A nanobody against the anaerobic benzoate catabolism transcriptional regulator

A leucine at the end of a helix, surrounded by charged neighbours, marks this site on the bacterial anaerobic benzoate catabolism transcriptional regulator. The starting nanobody meets it with its framework and two binding loops, CDR1 and CDR3.

Target sequence: MSIESKSILDIFARNVKKRRNELGISQEKLAELSGLHRTYIGMIERSEKNITLLNIQKISKALNVEISTLLKEE

Starting nanobody: EVQLVESGGGLVQPGRSLTLSCAASGSISDIDIMGWYRQAPGKQRELVAAILPRGINYADSVKGRFTISRDNAKNSIYLQMNSLRPEDTALYYCARPRPRYSFGMYWGQGTQVTVSS

Modelled complex:
Amino acid sequence: MSIESKSILDIFARNVKKRRNELGISQEKLAELSGLHRTYIGMIERSEKNITLLNIQKISKALNVEISTLLKEE
Amino acid sequence: EVQLVESGGGLVQPGRSLTLSCAASGSISDIDIMGWYRQAPGKQRELVAAILPRGINYADSVKGRFTISRDNAKNSIYLQMNSLRPEDTALYYCARPRPRYSFGMYWGQGTQVTVSS
Repeated sequence: MSIESKSILDIFARNVKKRRNELGISQEKLAELSGLHRTYIGMIERSEKNITLLNIQKISKALNVEISTLLKEE
Repeated sequence: EVQLVESGGGLVQPGRSLTLSCAASGSISDIDIMGWYRQAPGKQRELVAAILPRGINYADSVKGRFTISRDNAKNSIYLQMNSLRPEDTALYYCARPRPRYSFGMYWGQGTQVTVSS
């Protein structure tokens, strides 16, 4: 498996972290807003979890940003 | 297009109160997120208080002392700051997110709050 084969999880992780930091909220607060566990948010931001589409939607709503924006490279 | 104008800052003694105001040039009734941020000299900008879709979020350092509120009829948000401490000294900004299909924030110019004896 090449480094490129993990890029979509890295893109999502970076965009989630970027948006969370823009809003100034902690991983714990994002977990609360999205209805997910704090440890799950941590794993997502470290690219350690293959997130489901439904959980992407929960995070997108919590961060007030389109799903497509969270999946877009730069 | 949104313009944000903060007011109400000033020099106050520790333990006193101030109310900050943020007037928006356009309607804020459709906005799910708005908030107050601050930046002290030599520090990163940090969240103070925000209105979010599922409630209000306060920084731990201001919980119980600061209250954010919203008046849609006046297109304004407010920050009531009680029991002010020297550590609250900062430039205070009002902000809201850009549209959902992009990253970024609209920022006001800031209003200075200085807490000193």

All structures and binding outcomes here are computed, not measured. Numbering runs sequentially along each chain rather than following an antibody scheme. Each round makes substitutions in the parent, the best nanobody so far, and is compared with it.

Round 1. Q: M to Q at position 105 replaces a CDR3 methionine resting on target L23. Is affinity gained or lost? A: Predicted affinity is lost. Glutamine hydrogen-bonds to the backbone of target E22, which apparently does not repay the lost nonpolar contact.

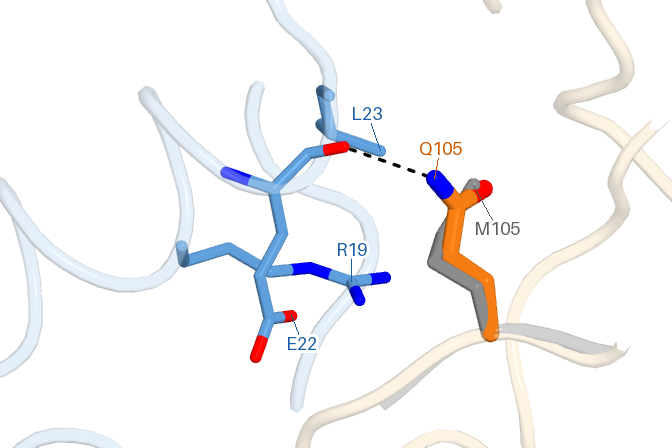
M to Q at position 105 near target R19, E22 and L23, with the old side chain gray, the new orange and target residues blue. Each close-up shows one of several predicted models, with close polar atoms joined by dashes; the description keeps to bonds found in a majority of the models.

Round 2. Q: R to E at position 54, R to G at position 100 and M to I at position 105 change residues touching target L33, N64 through E66, and L23, respectively. Is that bad news? A: Yes, predicted binding suffers. No reliable pose emerges. Glycine cannot keep the salt bridge to target E66, but no substitution can be blamed individually.

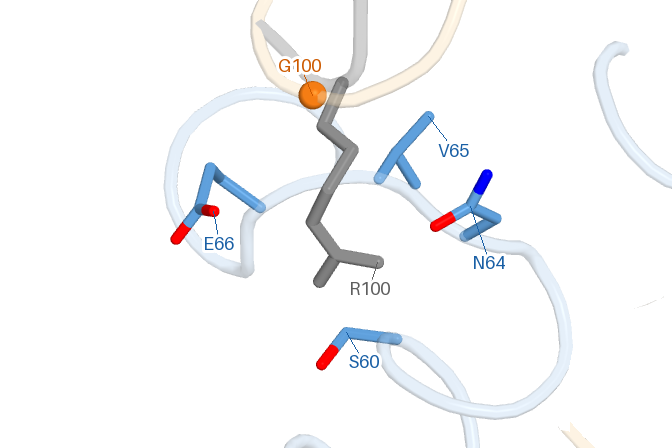
R to G at position 100, near target N64, V65 and E66.

Round 3. Q: I to N at position 33 alters a CDR1 residue lying against target L23 and N64. Does affinity improve? A: No, predicted affinity drops sharply. The binder's placement is uncertain; a polar amide may be a poor partner for the leucine.

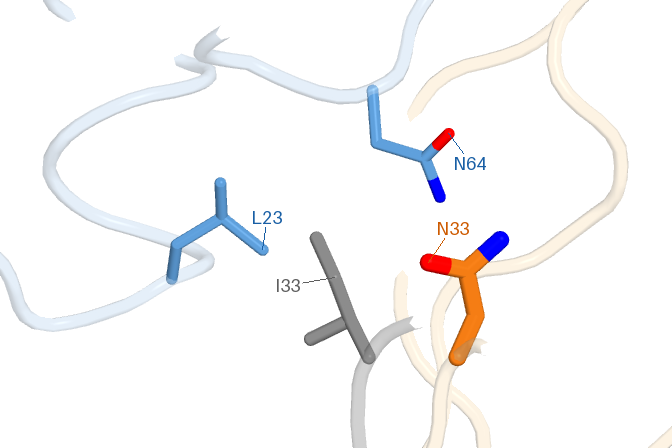
I to N at position 33, near target L23 and N64.

Round 4. Q: F to D at position 103 replaces a CDR3 ring nestled among target N15, K18, R19, V65, T69 and L70. Does affinity rise or fall? A: Predicted affinity falls steeply. The complex cannot be modelled confidently. Aspartate is probably too small and polar for this pocket, despite the positive charges nearby.

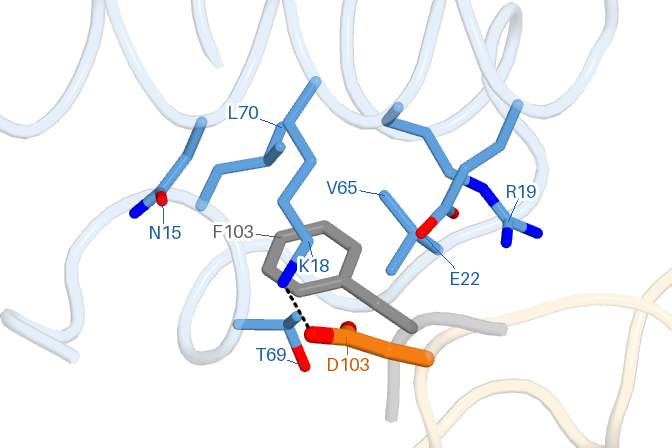
F to D at position 103, near target K18, R19, V65 and L70.

Round 5. Q: Is M to W at position 105, where methionine touches target L23, bad news? A: Yes, predicted binding suffers greatly. No dependable contacts emerge, but the rigid indole may be too bulky here.

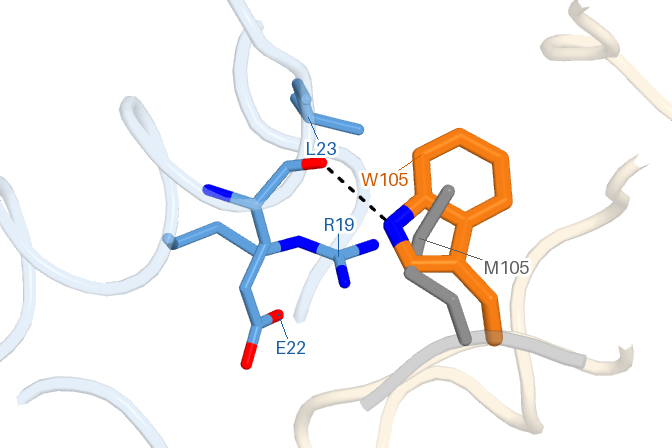
M to W at position 105, near target E22 and L23.

Round 6. Q: F to R at position 103 replaces the ring lying between the target helices bearing K18 and T69. Does affinity improve? A: No, predicted affinity plunges. The pose is unresolved. With both charges faring poorly, the pocket seems to prefer a nonpolar occupant.

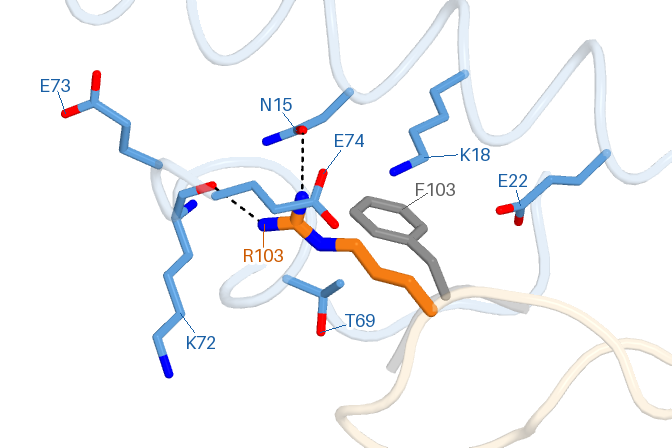
F to R at position 103, near target N15, K18, E22 and T69.

Round 7. Q: N to D at position 57 changes a CDR2 residue resting against target K29. Is affinity gained or lost? A: Predicted affinity is gained, and this becomes the parent. Aspartate keeps the contact and adds a salt bridge to that lysine, probably helping by supplying charge with little change in shape.

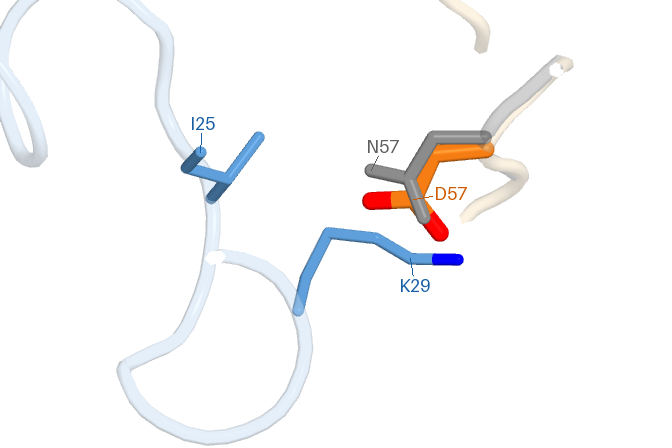
N to D at position 57, near target I25 and K29.

Round 8. Q: Is I to T at position 33, where isoleucine meets target L23 and N64, bad news? A: Yes, predicted binding suffers badly. No trustworthy pose results. Threonine keeps the branched shape but offers less nonpolar surface, which this parent may need.

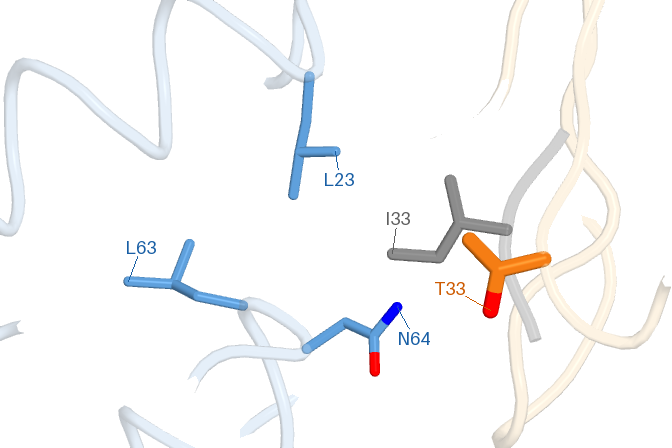
I to T at position 33, near target L23, L63 and N64.

Round 9. Q: P to S at position 99 replaces a CDR3 proline with no consistent target contact. Does affinity improve? A: Yes, predicted affinity improves, and serine is carried forward. It forms a backbone hydrogen bond with target R19. Binder F103 trades target L70 for E22, and binder R100 leaves target V65, suggesting that the loop resettles without proline's constraint.

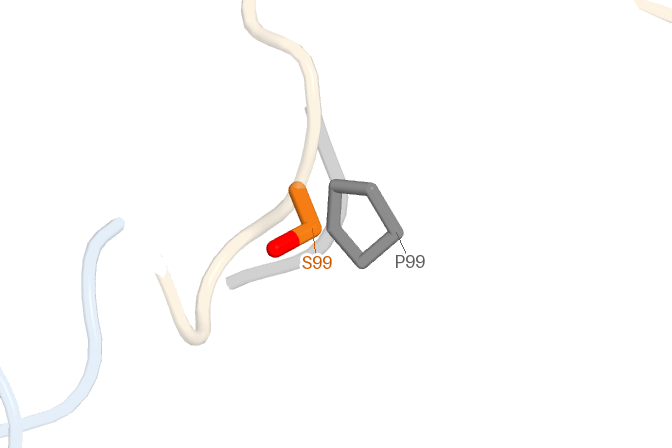
P to S at position 99, with no target residue close enough to draw.

Round 10. Q: I to Y at position 33, R to H at position 100 and M to Y at position 105 come together. The old residues touch target L23 and N64, N64 and E66, and E22 and L23, respectively. Does affinity rise or fall? A: Predicted affinity falls sharply. The new rings may crowd the interface, but an uncertain pose leaves the cause open.

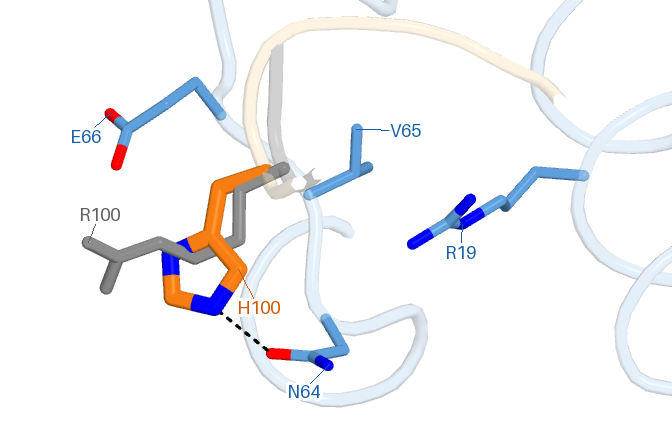
R to H at position 100, near target R19, N64 and E66.

Round 11. Q: R to L at position 54 replaces a CDR2 arginine that touches target L33 and hydrogen-bonds to its backbone. Is that bad news? A: No, the prediction is neutral, and the parent stays. Leucine keeps only the packing, so the hydrogen bond seems dispensable.

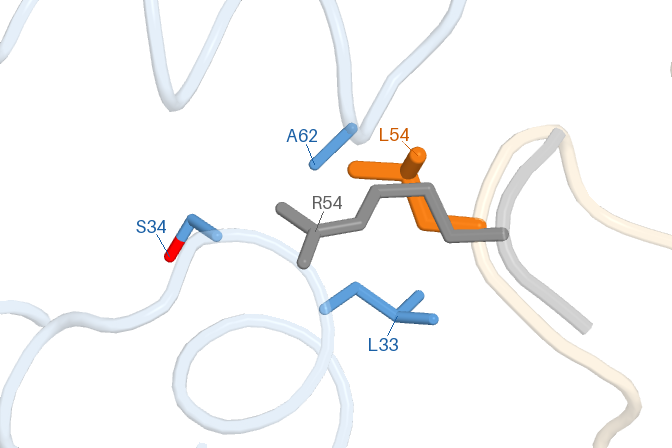
R to L at position 54, near target L33, S34 and A62.

Round 12. Q: I to T at position 33, P to V at position 53 and R to L at position 54 come together. The isoleucine meets target L23 and N64, the CDR2 proline grazes target K61, A62 and N64, and the arginine contacts target L33. Does affinity improve? A: Yes, predicted affinity improves, and all three enter the parent. T33 hydrogen-bonds to target N64, V53 lies against that asparagine, and L54 spans target L33, K61 and A62. Binder P97 takes over from M105 against target L23, while binder L52 leaves target L33. Alone, T33 was strongly unfavorable and L54 neutral, so the substitutions probably cooperate; V53 is not tested separately.

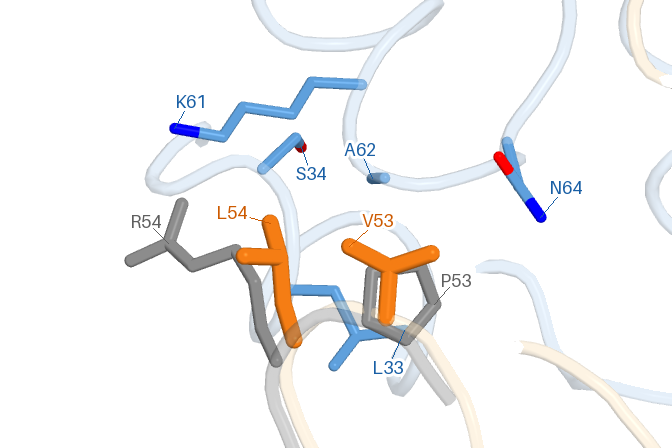
R to L at position 54 and P to V at position 53, near target L33, K61, A62 and N64.

Round 13. Q: D to Y at position 32 replaces a CDR1 aspartate hydrogen-bonded to target N64. Is affinity gained or lost? A: Neither is predicted, so the parent stays. Binder Y32 and T33 make backbone hydrogen bonds with target N64, and binder R100 gains one with target T69, perhaps compensating for the aspartate.

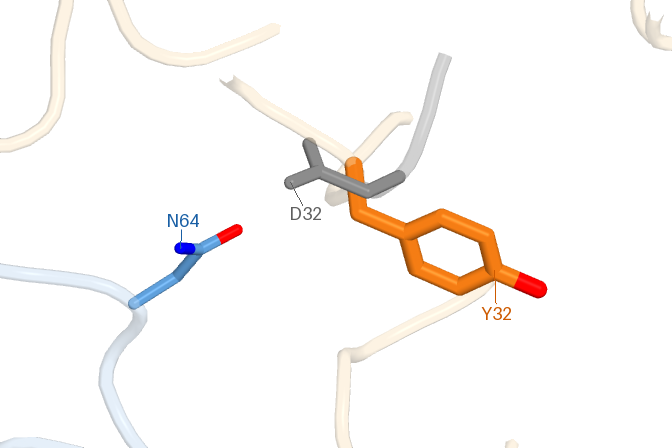
D to Y at position 32, near target N64.

Round 14. Q: Y to K at position 101 changes a CDR3 residue that touches target E66 and has a backbone hydrogen bond with target T69. Is that bad news? A: No, predicted binding is about level, and the parent stays. Both contacts persist, and lysine forms no salt bridge with the glutamate, so its charge apparently adds little.

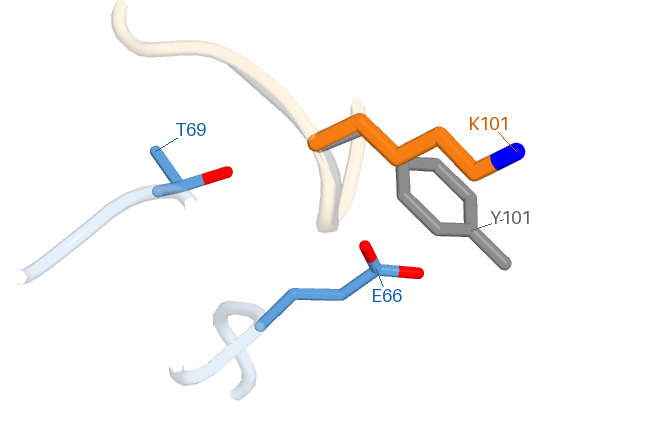
Y to K at position 101, near target E66 and T69.

Round 15. Q: Does M to Y at position 105, where methionine now rests on target E22, improve affinity? A: No, predicted affinity drops steeply. Tyrosine reaches target E22 and L23, but binder P97 loses its contact with that leucine. As with tryptophan, a large ring may disturb neighbouring packing.

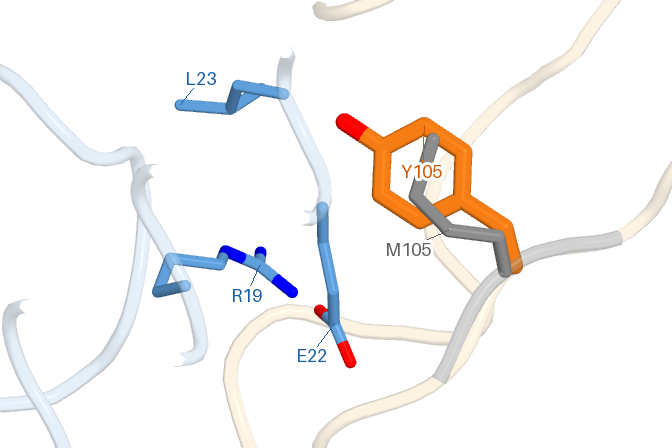
M to Y at position 105, near target R19, E22 and L23.

Round 16. Q: P to A at position 97, S to G at position 102 and F to Y at position 103 all alter CDR3. Proline touches target R19 and L23, serine has a backbone hydrogen bond with target R19, and phenylalanine sits among target N15, K18, R19, E22 and T69. Does affinity rise or fall? A: Predicted affinity falls a long way. The binding geometry is uncertain; a looser loop or the added hydroxyl could contribute.

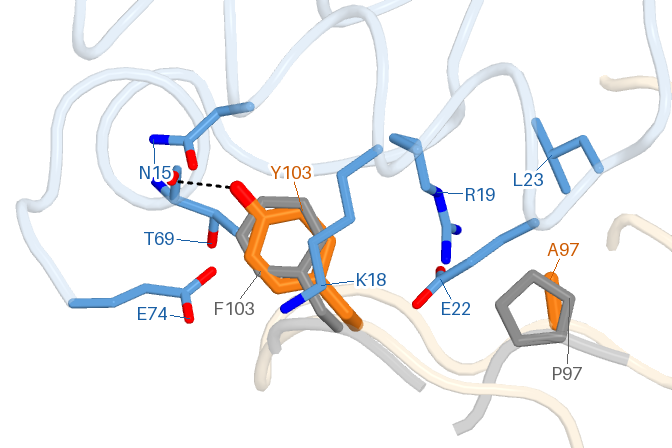
F to Y at position 103 and P to A at position 97, near target K18, R19 and L23.

Round 17. Q: Is Y to F at position 101, where tyrosine contacts target E66 and T69, bad news? A: No, the prediction is neutral, and the parent stays. The packing and backbone hydrogen bond survive, suggesting that the hydroxyl contributes little.

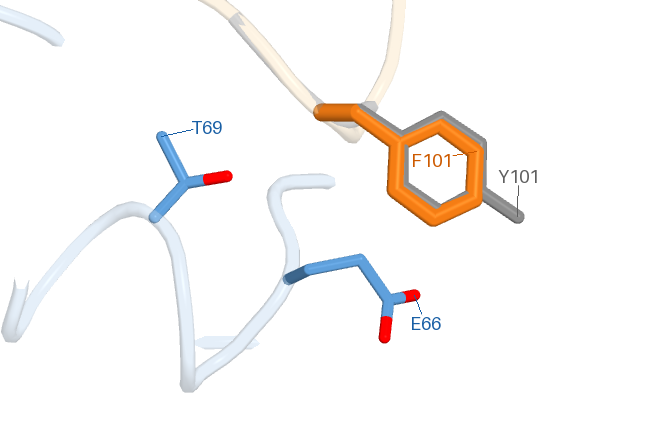
Y to F at position 101, near target E66 and T69.

Round 18. Q: D to L at position 32, S to I at position 99 and F to H at position 103 replace the hydrogen-bond partners of target N64 and R19, and the ring beside target K18. Does affinity improve? A: No, predicted affinity drops sharply. L32 only brushes target N64, and I99 bonds backbone to backbone with target E66. H103 hydrogen-bonds to target N15 but loses target R19 and E22, while binder L54 leaves target K61 and A62. Lost packing may outweigh the new hydrogen bonds, though the individual effects cannot be separated.

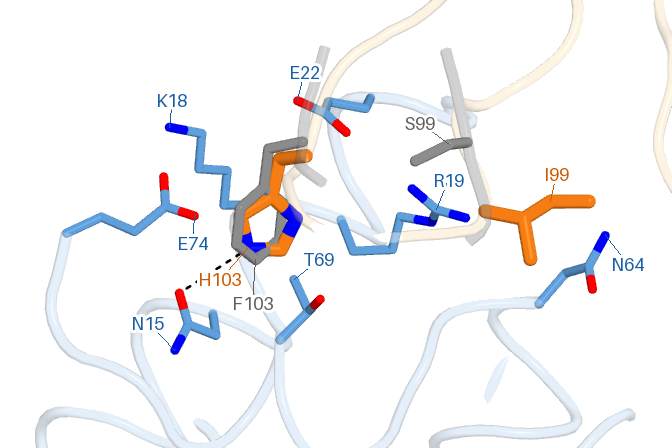
F to H at position 103 and S to I at position 99, near target N15, R19 and N64.

Round 19. Q: S to A at position 102 changes a residue sharing a backbone hydrogen bond with target R19. Is affinity gained or lost? A: Neither is predicted, and the parent stays. Alanine keeps the bond, which presumably needs no hydroxyl.

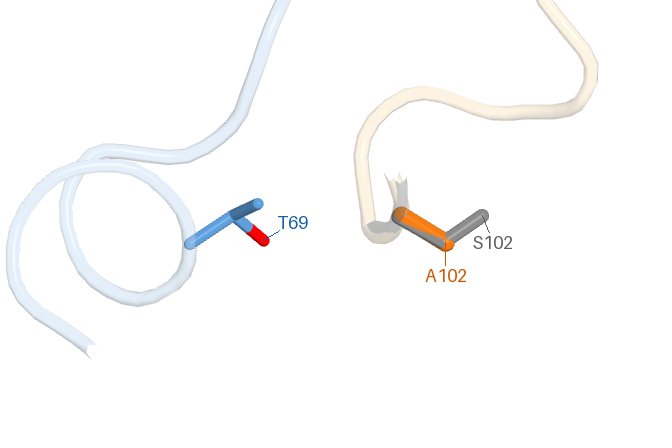
S to A at position 102, near target T69.

The best design comes from round 12 and is predicted to bind far better than the starting nanobody. Its confidently modelled interface includes the new residues T33, V53, L54, D57 and S99.

Final nanobody: EVQLVESGGGLVQPGRSLTLSCAASGSISDIDTMGWYRQAPGKQRELVAAILVLGIDYADSVKGRFTISRDNAKNSIYLQMNSLRPEDTALYYCARPRSRYSFGMYWGQGTQVTVSS

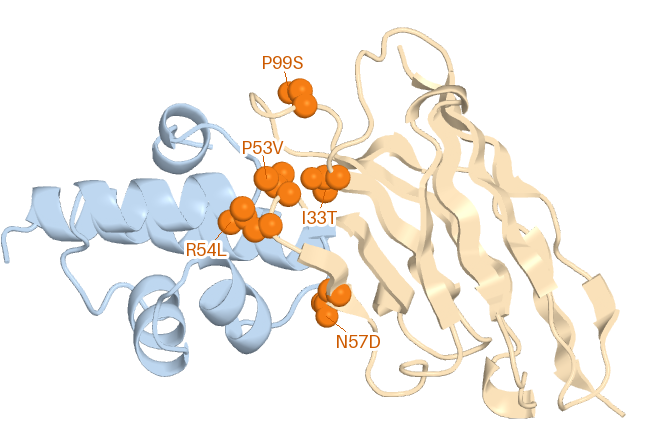
The final complex, with the target pale blue, the binder pale orange and side chains that differ from the start as orange spheres.

The predictions favor phenylalanine at binder position 103, between the target's helices, and flexible methionine at 105. They also favor aspartate at 57, facing target K29, and serine over proline at 99, beside target R19. Nonpolar V53 and L54 with hydrogen-bonding T33 are favored as a set against target L33, K61, A62 and N64.

Binder Y37 and P97 cover target L23, and binder R100 forms a salt bridge with target E66, although none is tested alone. Binder positions 32, 101 and 102 tolerate the single substitutions tried, probably because backbone contacts suffice there.

The predictions argue against charge at binder position 103, large rings or glutamine at 105, and a polar residue at 33 without the accompanying CDR2 changes. They also discourage giving up nonpolar packing in CDR3 to gain a hydrogen bond.